Researcher: The target is an HTH hxlR-type domain-containing protein: MTIACTTGQHSDHDVYAAQCPCRAMLDLLANKWSALAIGALEEGPLRFGELQRCLQGVSPKVLTQTLRRLETFGFLDRTVIPAVPLHVEYSLTELGRSAAVPLGQLRSWVEENVDRSAAVQPCAGD

The starting antibody Fv, numbered sequentially along each chain, is: VH: QVQLVQSGAEVKKPGSSVKVSCKASGYTPDEALISWVRQAPGQGLEWMGRIFLPNDSTNYAQKFQGRVTITADKSTSTAYMELSSLRSEDTAVYYCARMERDPSGEETEDYWGQGTTVTVSS VL: QSVLTQPPSASGTPGQRVTISCSGSSSNIGRHGANWYQQLPGTAPKLLIYDNDDRIRGVPDRFSGSKSGTSASLAISGLQSEDEADYYCAAWDSSLDADVFGGGIKLTVL

Co-folded model of the target and the binder:
């Protein structure tokens, strides 16, 4: 038996229950590259290289894995454009756009509060 | 490594048809675009059309609309271009080109057949 | 007549930088960018540059591409005798629903 969560009063799904499918969705969306990828796609479709340039520091392997998981969960569409050269574009689904709202709030909160965290490295002096 | 091998040279009479094959060997992923490009003697490259393998959708240059048919047989990894109602100005080298992404999905790969000479003369 | 316009020829000497131009329109290069092909004598073409400035794997970085508005350029620095070839610009044209090629430019290395 799982230990009941004190905040676990929910109708159909409970993120505190280990077996709930929503735990997999939370795990994906809590990943920084997933959150940044969804954010980058808010302004419209992007190609892989454009995403990689926007998500500074991501490796091609990690970006590929992130985009595949986001597609599998239905947050983005991968569209192959039959042209020369063959292009692939990523765009948010309606579900992806809805997830972008709370993720955007999280990113904004982080940007506004980073200097308040003891773990953040000090800014360089003058 | 993909290699594209095209069928041999053809000599045709005006009004007839030609069907050129383009067989891919090696690894042939489904997400690929096969284009057909021709080059008349001493002339530049001329795009004829393409087929997108995942859904068999085709696009044809307006000049060839109604005369060209591009198909693919995925079980044999072979694409075909058929040109009907041949004229002397259809004398050219016909190339197939295969465009795919590498296995990682990050880069573009470009492969060309050796070309097939089609001569149309009476 | 080619939808994309290229000069018919260009020349340079070894070590020189040569720039090859290609003029298009808003329905092709302007909207979709440009690709560049090299065709050595007696061989099939090969893709050098795609999406204006991305090199195919194995293409030396002395080949570079750029786009300005509805025009594209291919620059070859450190010109070598093996660079003597025909060069074609190409682009998707959304009004024609087709790929379009330039007429090609013969580059001679003196």
């Amino acid at each position: 038996m799982t230990i009941a969560c004190t905040t676990g009063q929910h109708s159909d799904h409970d993120v505190y229950a280990a077996q709930c499918p929503c735990r997999a969705m939370l795990d994906l969306l809590a990943n920084k590259w997933s959150a940044l990828a969804i954010g980058a796609l808010e302004e419209g479709p992007l190609r892989f290289g454009e995403l990689q340039r926007c998500l500074q520091g991501v490796s091609p392997k990690v970006l590929t894995q992130t985009l595949r998981r986001l597609e599998t969960f239905g947050f983005l569409d991968r569209t192959v454009i039959p042209a020369v050269p063959l292009h692939v574009e990523y765009s948010l689904t309606e579900l992806g756009r809805s997830a972008a709202v709370p993720l955007g709030q999280l990113r904004s909160w982080v940007e506004e509060n980073v200097d308040r965290s003891a773990a953040v490295q000090p800014c360089a002096g003058d | 490594q993909v290699q594209l091998v095209q069928s041999g040279a053809e000599v045709k009479k005006p009004g007839s048809s030609v069907k050129v094959s383009c067989k891919a060997s090696g690894y042939t992923p489904d997400e690929a675009l096969i284009s057909w490009v021709r080059q008349a003697p001493g002339q530049g490259l001329e795009w004829m059309g393409r087929i997108f393998l995942p859904n068999d959708s085709t696009n044809y240059a307006q000049k060839f609309q109604g005369r060209v048919t591009i198909t693919a047989d995925k079980s044999t990894s072979t694409a075909y271009m058929e040109l009907s109602s041949l004229r002397s100005e259809d004398t050219a080298v016909y190339y197939c080109a295969r465009m795919e992404r590498d296995p990682s999905g990050e880069e573009t790969e470009d492969y060309w057949g050796q070309g097939t000479t089609v001569t149309v003369s009476s | 007549q080619s939808v994309l316009t290229q000069p018919p020829s260009a020349s340079g000497t070894p070590g020189q930088r040569v720039t090859i131009s290609c003029s298009g329109s808003s329905s092709n290069i302007g909207r979709h960018g440009a690709n560049w092909y090299q065709q050595l004598p007696g061989t099939a073409p090969k893709l050098l540059i795609y999406d204006n400035d991305d090199r195919i794997r194995g293409v030396p970085d002395r080949f570079s591409g750029s786009k300005s508005g509805t025009s594209a350029s291919l620059a070859i620095s450190g010109l070598q005798s093996e660079d003597e070839a025909d060069y074609y610009c190409a682009a998707w044209d959304s009004s024609l629903d087709a790929d379009v090629f330039g007429g090609g430019i013969k580059l001679t290395v003196l």

Modeller: All structures and changes in binding here are predictions, not measurements.

Researcher: What does VH E106R + VL D51P do?

Modeller: Predicted affinity is lower. At the start, VH Glu106 rests against target Phe48 and Pro60, while VL Asp51 forms a salt bridge with target Arg47. The variant has no reliable pose, so the cost of removing either acid is uncertain.

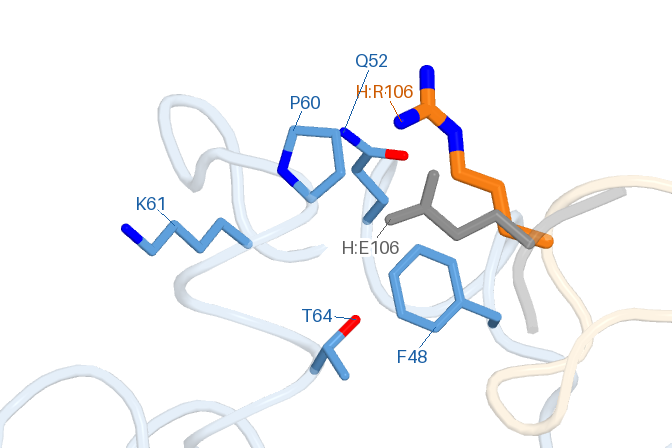
VH E106R near target Phe48 and Pro60, with the old side chain gray, the new one orange and target residues blue. These views use one predicted model apiece and draw its polar contacts as dashes; the text counts only contacts that most of the models share.

Researcher: And VH E31Q+E106I?

Modeller: This gives a predicted loss. Neutral glutamine cannot keep the salt bridge from VH Glu31 to target Arg78, which may contribute, but the new side chains cannot be placed confidently.

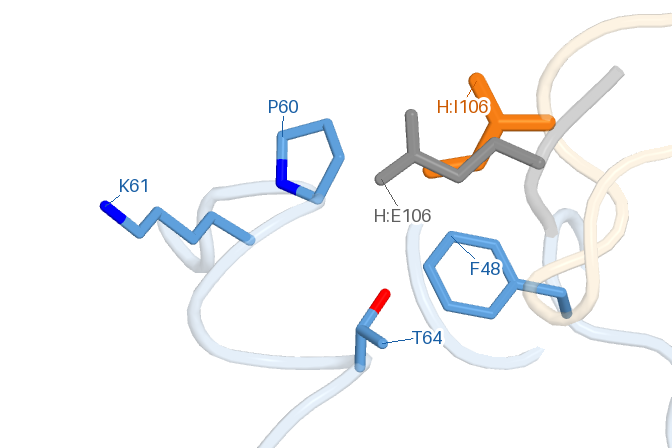
VH E106I beside target Phe48, Pro60, Lys61 and Thr64.

Researcher: What about VH E106F alone?

Modeller: Predicted affinity is again lower than at the start. No dependable structure explains it, but this single substitution suggests that glutamate suits the site better than a large nonpolar ring.

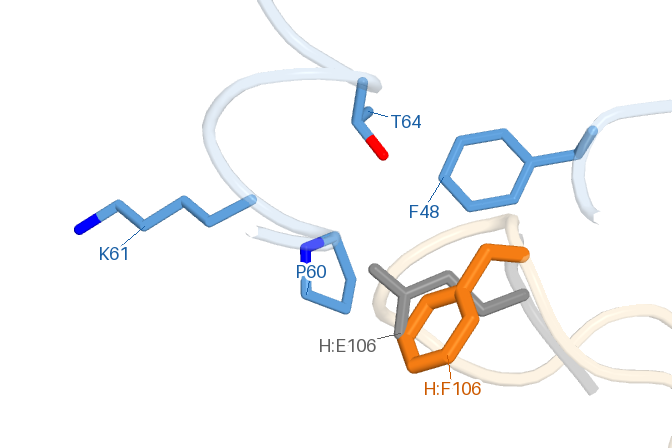
VH E106F with target Phe48, Pro60, Lys61 and Thr64.

Researcher: How does VH M99F + VL D53Y fare?

Modeller: It brings a large predicted gain and becomes the running best. VH Met99 lies against target Pro85 and Leu86, whereas phenylalanine covers Val84 and Pro85 in that nonpolar loop. VL Asp53 has no steady partner, but tyrosine lies against target Arg53. Either ring could supply useful packing, apparently outweighing a lost hydrogen bond from VL Asn35 to the target backbone.

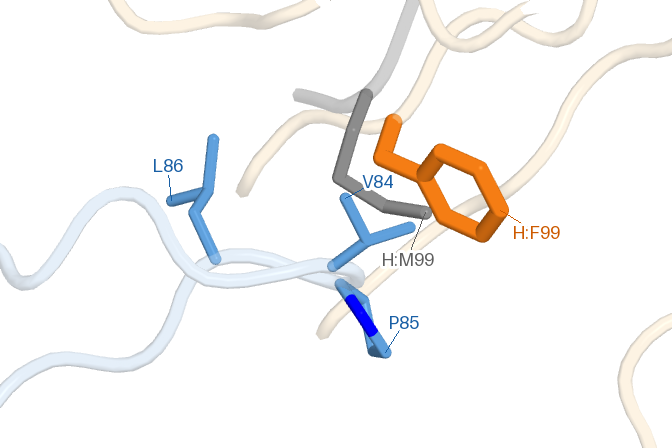
VH M99F beside target Val84, Pro85 and Leu86.

Researcher: On that background, what comes of VL W92F+D99W?

Modeller: Predicted affinity is much lower. In the running best, VL Trp92 touches target Ala83 and Val84, and VL Asp99 also meets that valine. Shrinking one and enlarging the other may spoil the fit, though there is no trustworthy pose to confirm it.

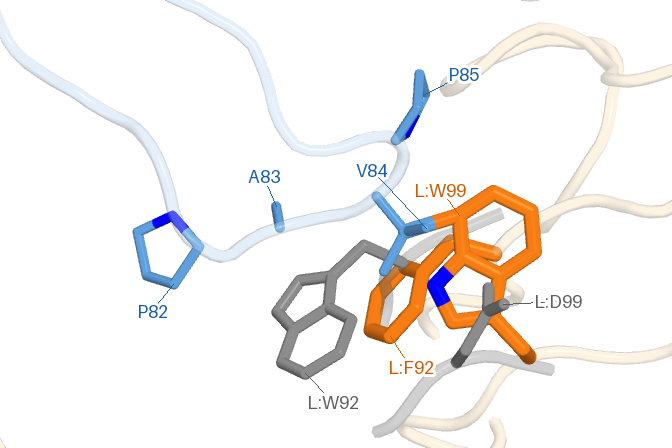
VL W92F+D99W around target Pro82, Ala83, Val84 and Pro85.

Researcher: And VH S104L+T108L?

Modeller: Predicted affinity is higher, and both substitutions carry forward. VH Leu108 keeps threonine's contact with target Pro85 and reaches Leu86, plausibly a better nonpolar match. VH residue 104 only grazes the target before and after. Elsewhere, VH Arg101 gains a hydrogen bond to the backbone of target Leu86, and VH Glu106 trades a hydrogen bond with target Thr64 for a salt bridge with Arg78. Neither leucine can be credited alone.

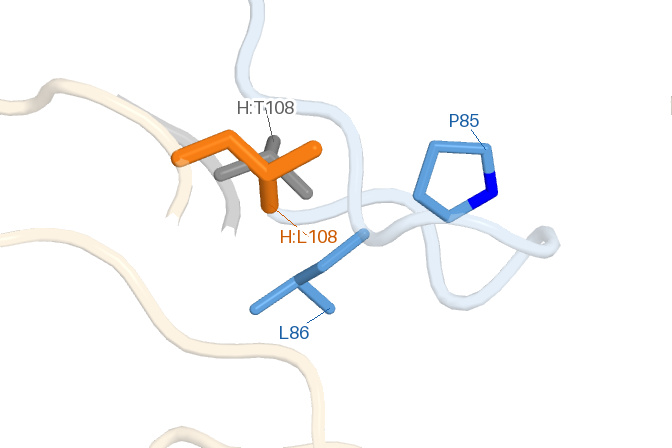
VH T108L with target Pro85 and Leu86.

Researcher: What happens with VL D54Q?

Modeller: There is a predicted loss. VL Asp54 forms a salt bridge with target Arg53, while glutamine instead sits against target Gly49. That neutral contact seems a poor replacement for the charge pair.

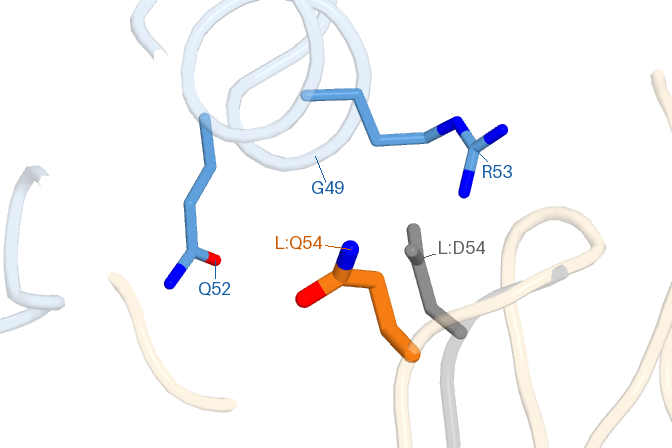
VL D54Q near target Gly49, Gln52 and Arg53.

Researcher: How about VL N52D+W92L?

Modeller: This design has lower predicted affinity. VL residue 52 goes from no stable contact to brushing target Arg47. VL Leu92 scarcely reaches target Ala83 and gives up tryptophan's contact with Val84. Reduced coverage of the loop is a plausible cause, although the substitutions are not separated.

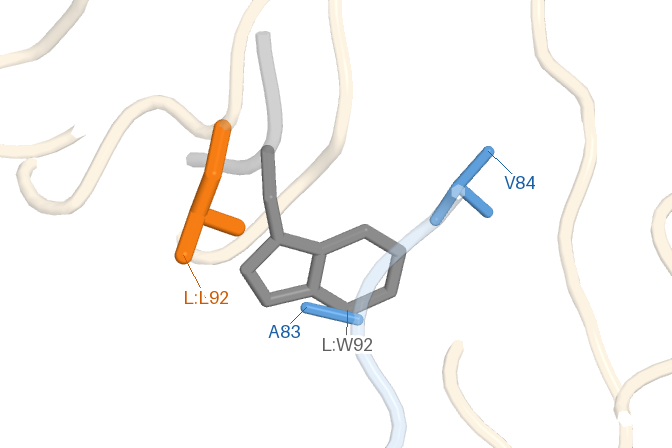
VL W92L beside target Ala83 and Val84.

Researcher: What does VH L33F+G105V give?

Modeller: It gives a predicted loss. VH Leu33 touches target Pro82, Val84 and Leu86, but phenylalanine keeps only Leu86, and VH Arg50 and Phe52 lose interactions with target Pro82. VH Val105 improves on glycine's faint contact, meeting target Pro60 and Lys61 and making a backbone hydrogen bond to Thr64. Disruption around the loop may outweigh those additions.

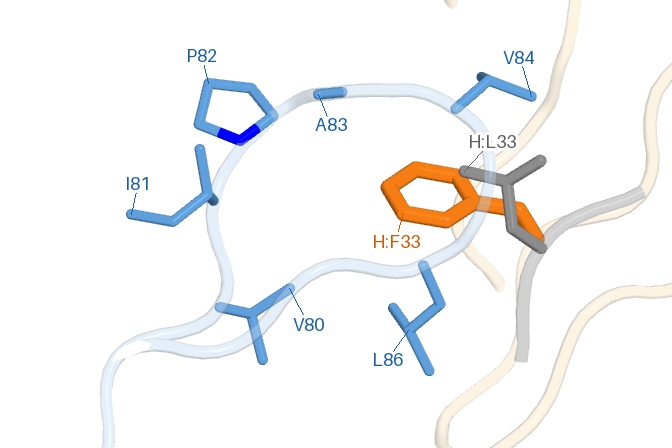
VH L33F among target Val80, Pro82, Val84 and Leu86.

Researcher: And VL W92T by itself?

Modeller: The predicted loss is large. Threonine only skims target Ala83 and Val84, and VH Trp47 and Arg50 also lose contact with that valine. A new hydrogen bond from VL Asp99 to its backbone does not compensate. Tryptophan's broad ring probably helps seat the loop between VH and VL.

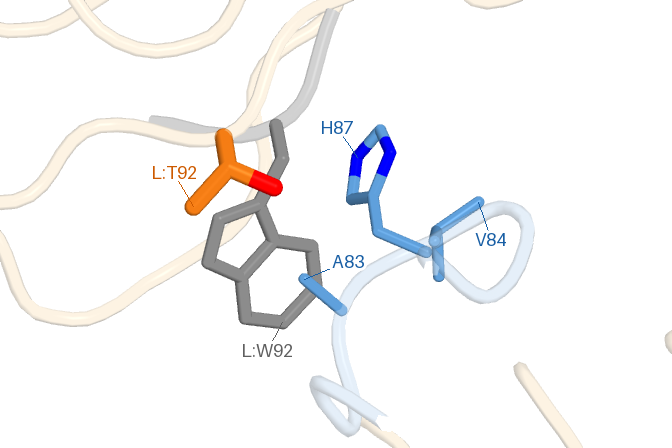
VL W92T with target Ala83, Val84 and His87.

Researcher: What follows from VL R31Q+D99I?

Modeller: Predicted affinity is lower. VL residue 31 has no lasting contact in either form, and VL Ile99 touches target Val84 as aspartate does. The cost may be indirect: VL His32 loses its backbone hydrogen bond to target Arg47, and VL Trp92 comes away from target Ala83.

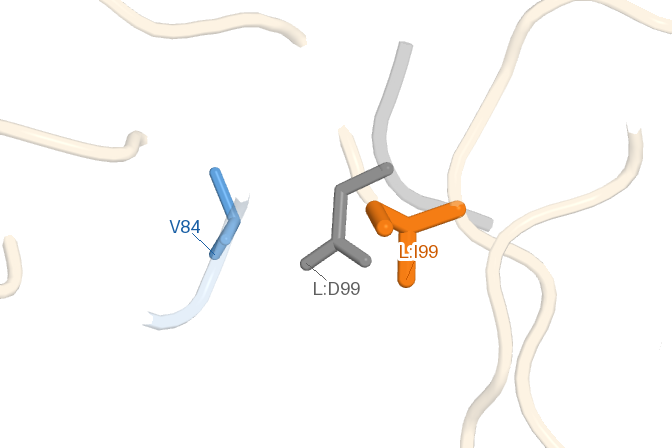
VL D99I next to target Val84.

Researcher: How does VH E31G + VL D51Q compare?

Modeller: Its predicted affinity is far lower. Glycine at VH 31 gives up the salt bridge to target Arg78 and the packing against Val80. VL Gln51 hydrogen-bonds to target Arg47 and His87 but lacks aspartate's charge. Removing acids that face arginines probably hurts, even though VL Asp54 picks up a salt bridge to target Arg47.

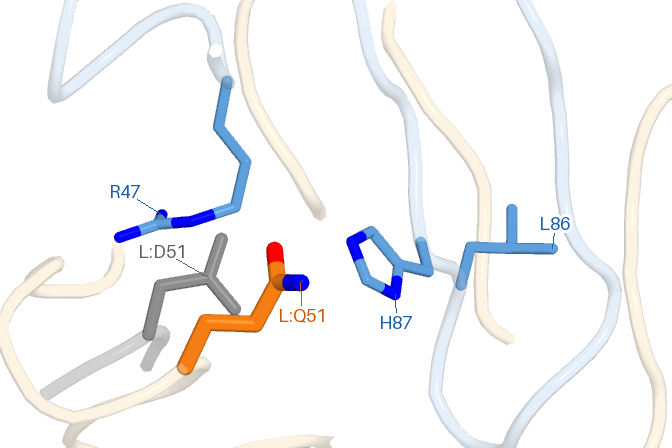
VL D51Q near target Arg47, Leu86 and His87.

Researcher: And VH L104D + VL D54E?

Modeller: Predicted affinity is essentially unchanged, so the running best stays. VH Asp104, like leucine, makes only glancing contact, now with target Lys61, Thr64 and Arg68. VL Glu54 loses aspartate's salt bridge to target Arg53. Both acids remain near positive residues, which might offset that loss.

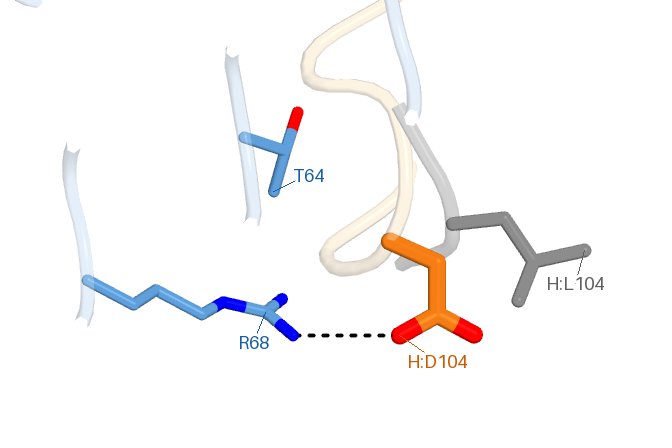
VH L104D beside target Thr64 and Arg68.

Researcher: What about VH F52Y + VL Y53W?

Modeller: The pair produces a predicted loss. VH residue 52 still lies against target Val80, Pro82 and Leu86, and VL residue 53 against target Arg53, so the contacts do not explain it.

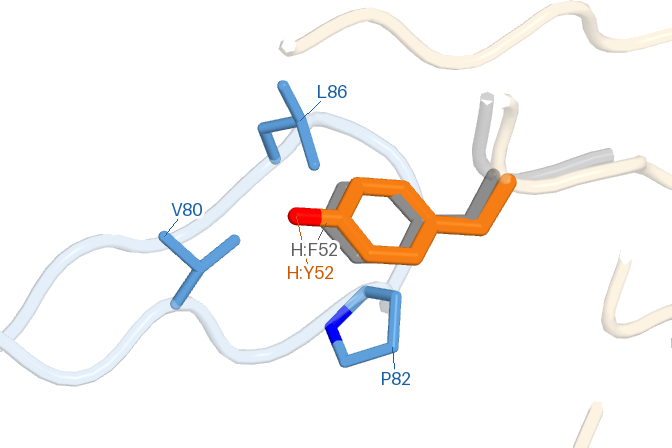
VH F52Y with target Val80, Pro82 and Leu86.

Researcher: What does VH F52W do?

Modeller: Predicted affinity is lower here too. Tryptophan meets the same target residues as phenylalanine, leaving the cause unclear. This nonpolar patch may prefer a compact ring without a polar group.

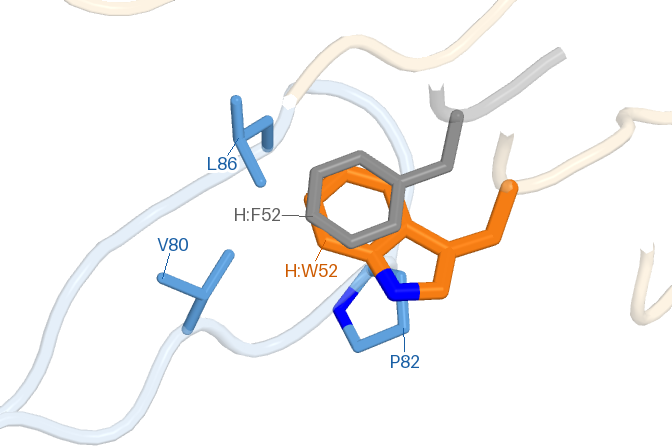
VH F52W beside target Val80, Pro82 and Leu86.

Researcher: And VH G105K?

Modeller: A predicted gain makes this the running best. Glycine hardly reaches target Thr64, whereas lysine hydrogen-bonds to it through its own backbone and rests on target Pro60. VH Ser35 also gains contact with target Val84. No salt bridge appears, so the benefit may come from packing and backbone placement. Valine makes similar contacts, which hints that VH L33F is the liability in that earlier pair.

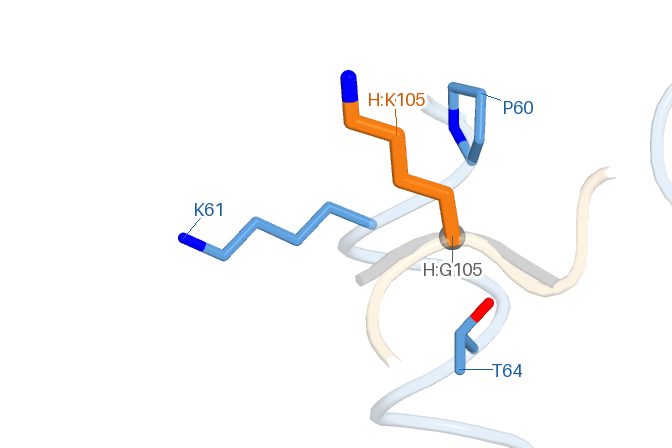
VH G105K near target Pro60, Lys61 and Thr64.

Researcher: How does VL D51L+Y53R fare?

Modeller: It shows a large predicted loss. VL Leu51 touches target Arg47 and His87 but forfeits aspartate's salt bridge and hydrogen bond to them. VL Arg53 keeps tyrosine's contact with target Arg53 while bringing like charges together. Both changes probably suit this basic surface poorly.

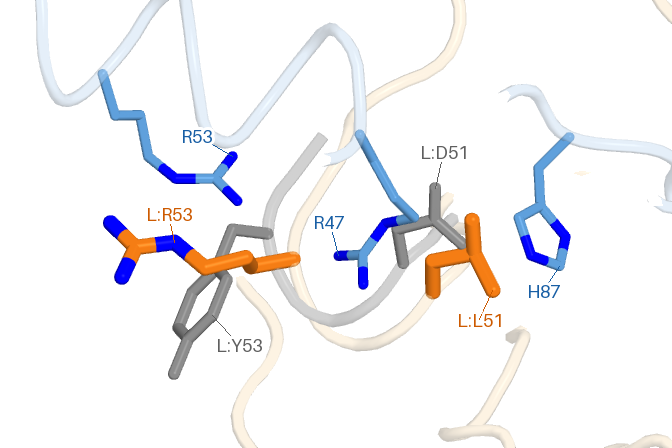
VL D51L+Y53R with target Arg47, Arg53 and His87.

Researcher: Which design ranks best overall?

Modeller: It carries VH M99F+S104L+G105K+T108L + VL D53Y. Its predicted affinity is much higher than the start's, and its interface is modelled with moderate confidence. The sequence is: VH: QVQLVQSGAEVKKPGSSVKVSCKASGYTPDEALISWVRQAPGQGLEWMGRIFLPNDSTNYAQKFQGRVTITADKSTSTAYMELSSLRSEDTAVYYCARFERDPLKEELEDYWGQGTTVTVSS VL: QSVLTQPPSASGTPGQRVTISCSGSSSNIGRHGANWYQQLPGTAPKLLIYDNYDRIRGVPDRFSGSKSGTSASLAISGLQSEDEADYYCAAWDSSLDADVFGGGIKLTVL

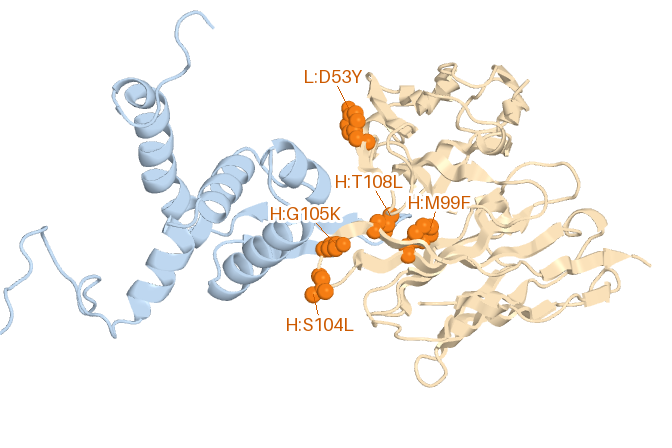
The whole final complex, with the target pale blue, the binder pale orange and side chains that differ from the start as orange spheres.

Researcher: What does this target want from a binder?

Modeller: The predictions favor close nonpolar packing around the target loop from Pro82 to Leu86, using VL Trp92 and VH Leu33, Phe52, Phe99 and Leu108. The last two are supported only as parts of paired substitutions, as is VL Tyr53 against target Arg53.

They also favor acids facing the target's arginines: VH Glu31 and Glu106 at Arg78, VL Asp51 at Arg47, and VL Asp54 at Arg53. At VH 105, lysine offers packing and a backbone hydrogen bond to the target helix bearing Pro60 and Thr64.

They argue against removing those acids, placing a positive charge beside target Arg53, shrinking VL Trp92, or enlarging VH Phe52 and probably VH Leu33.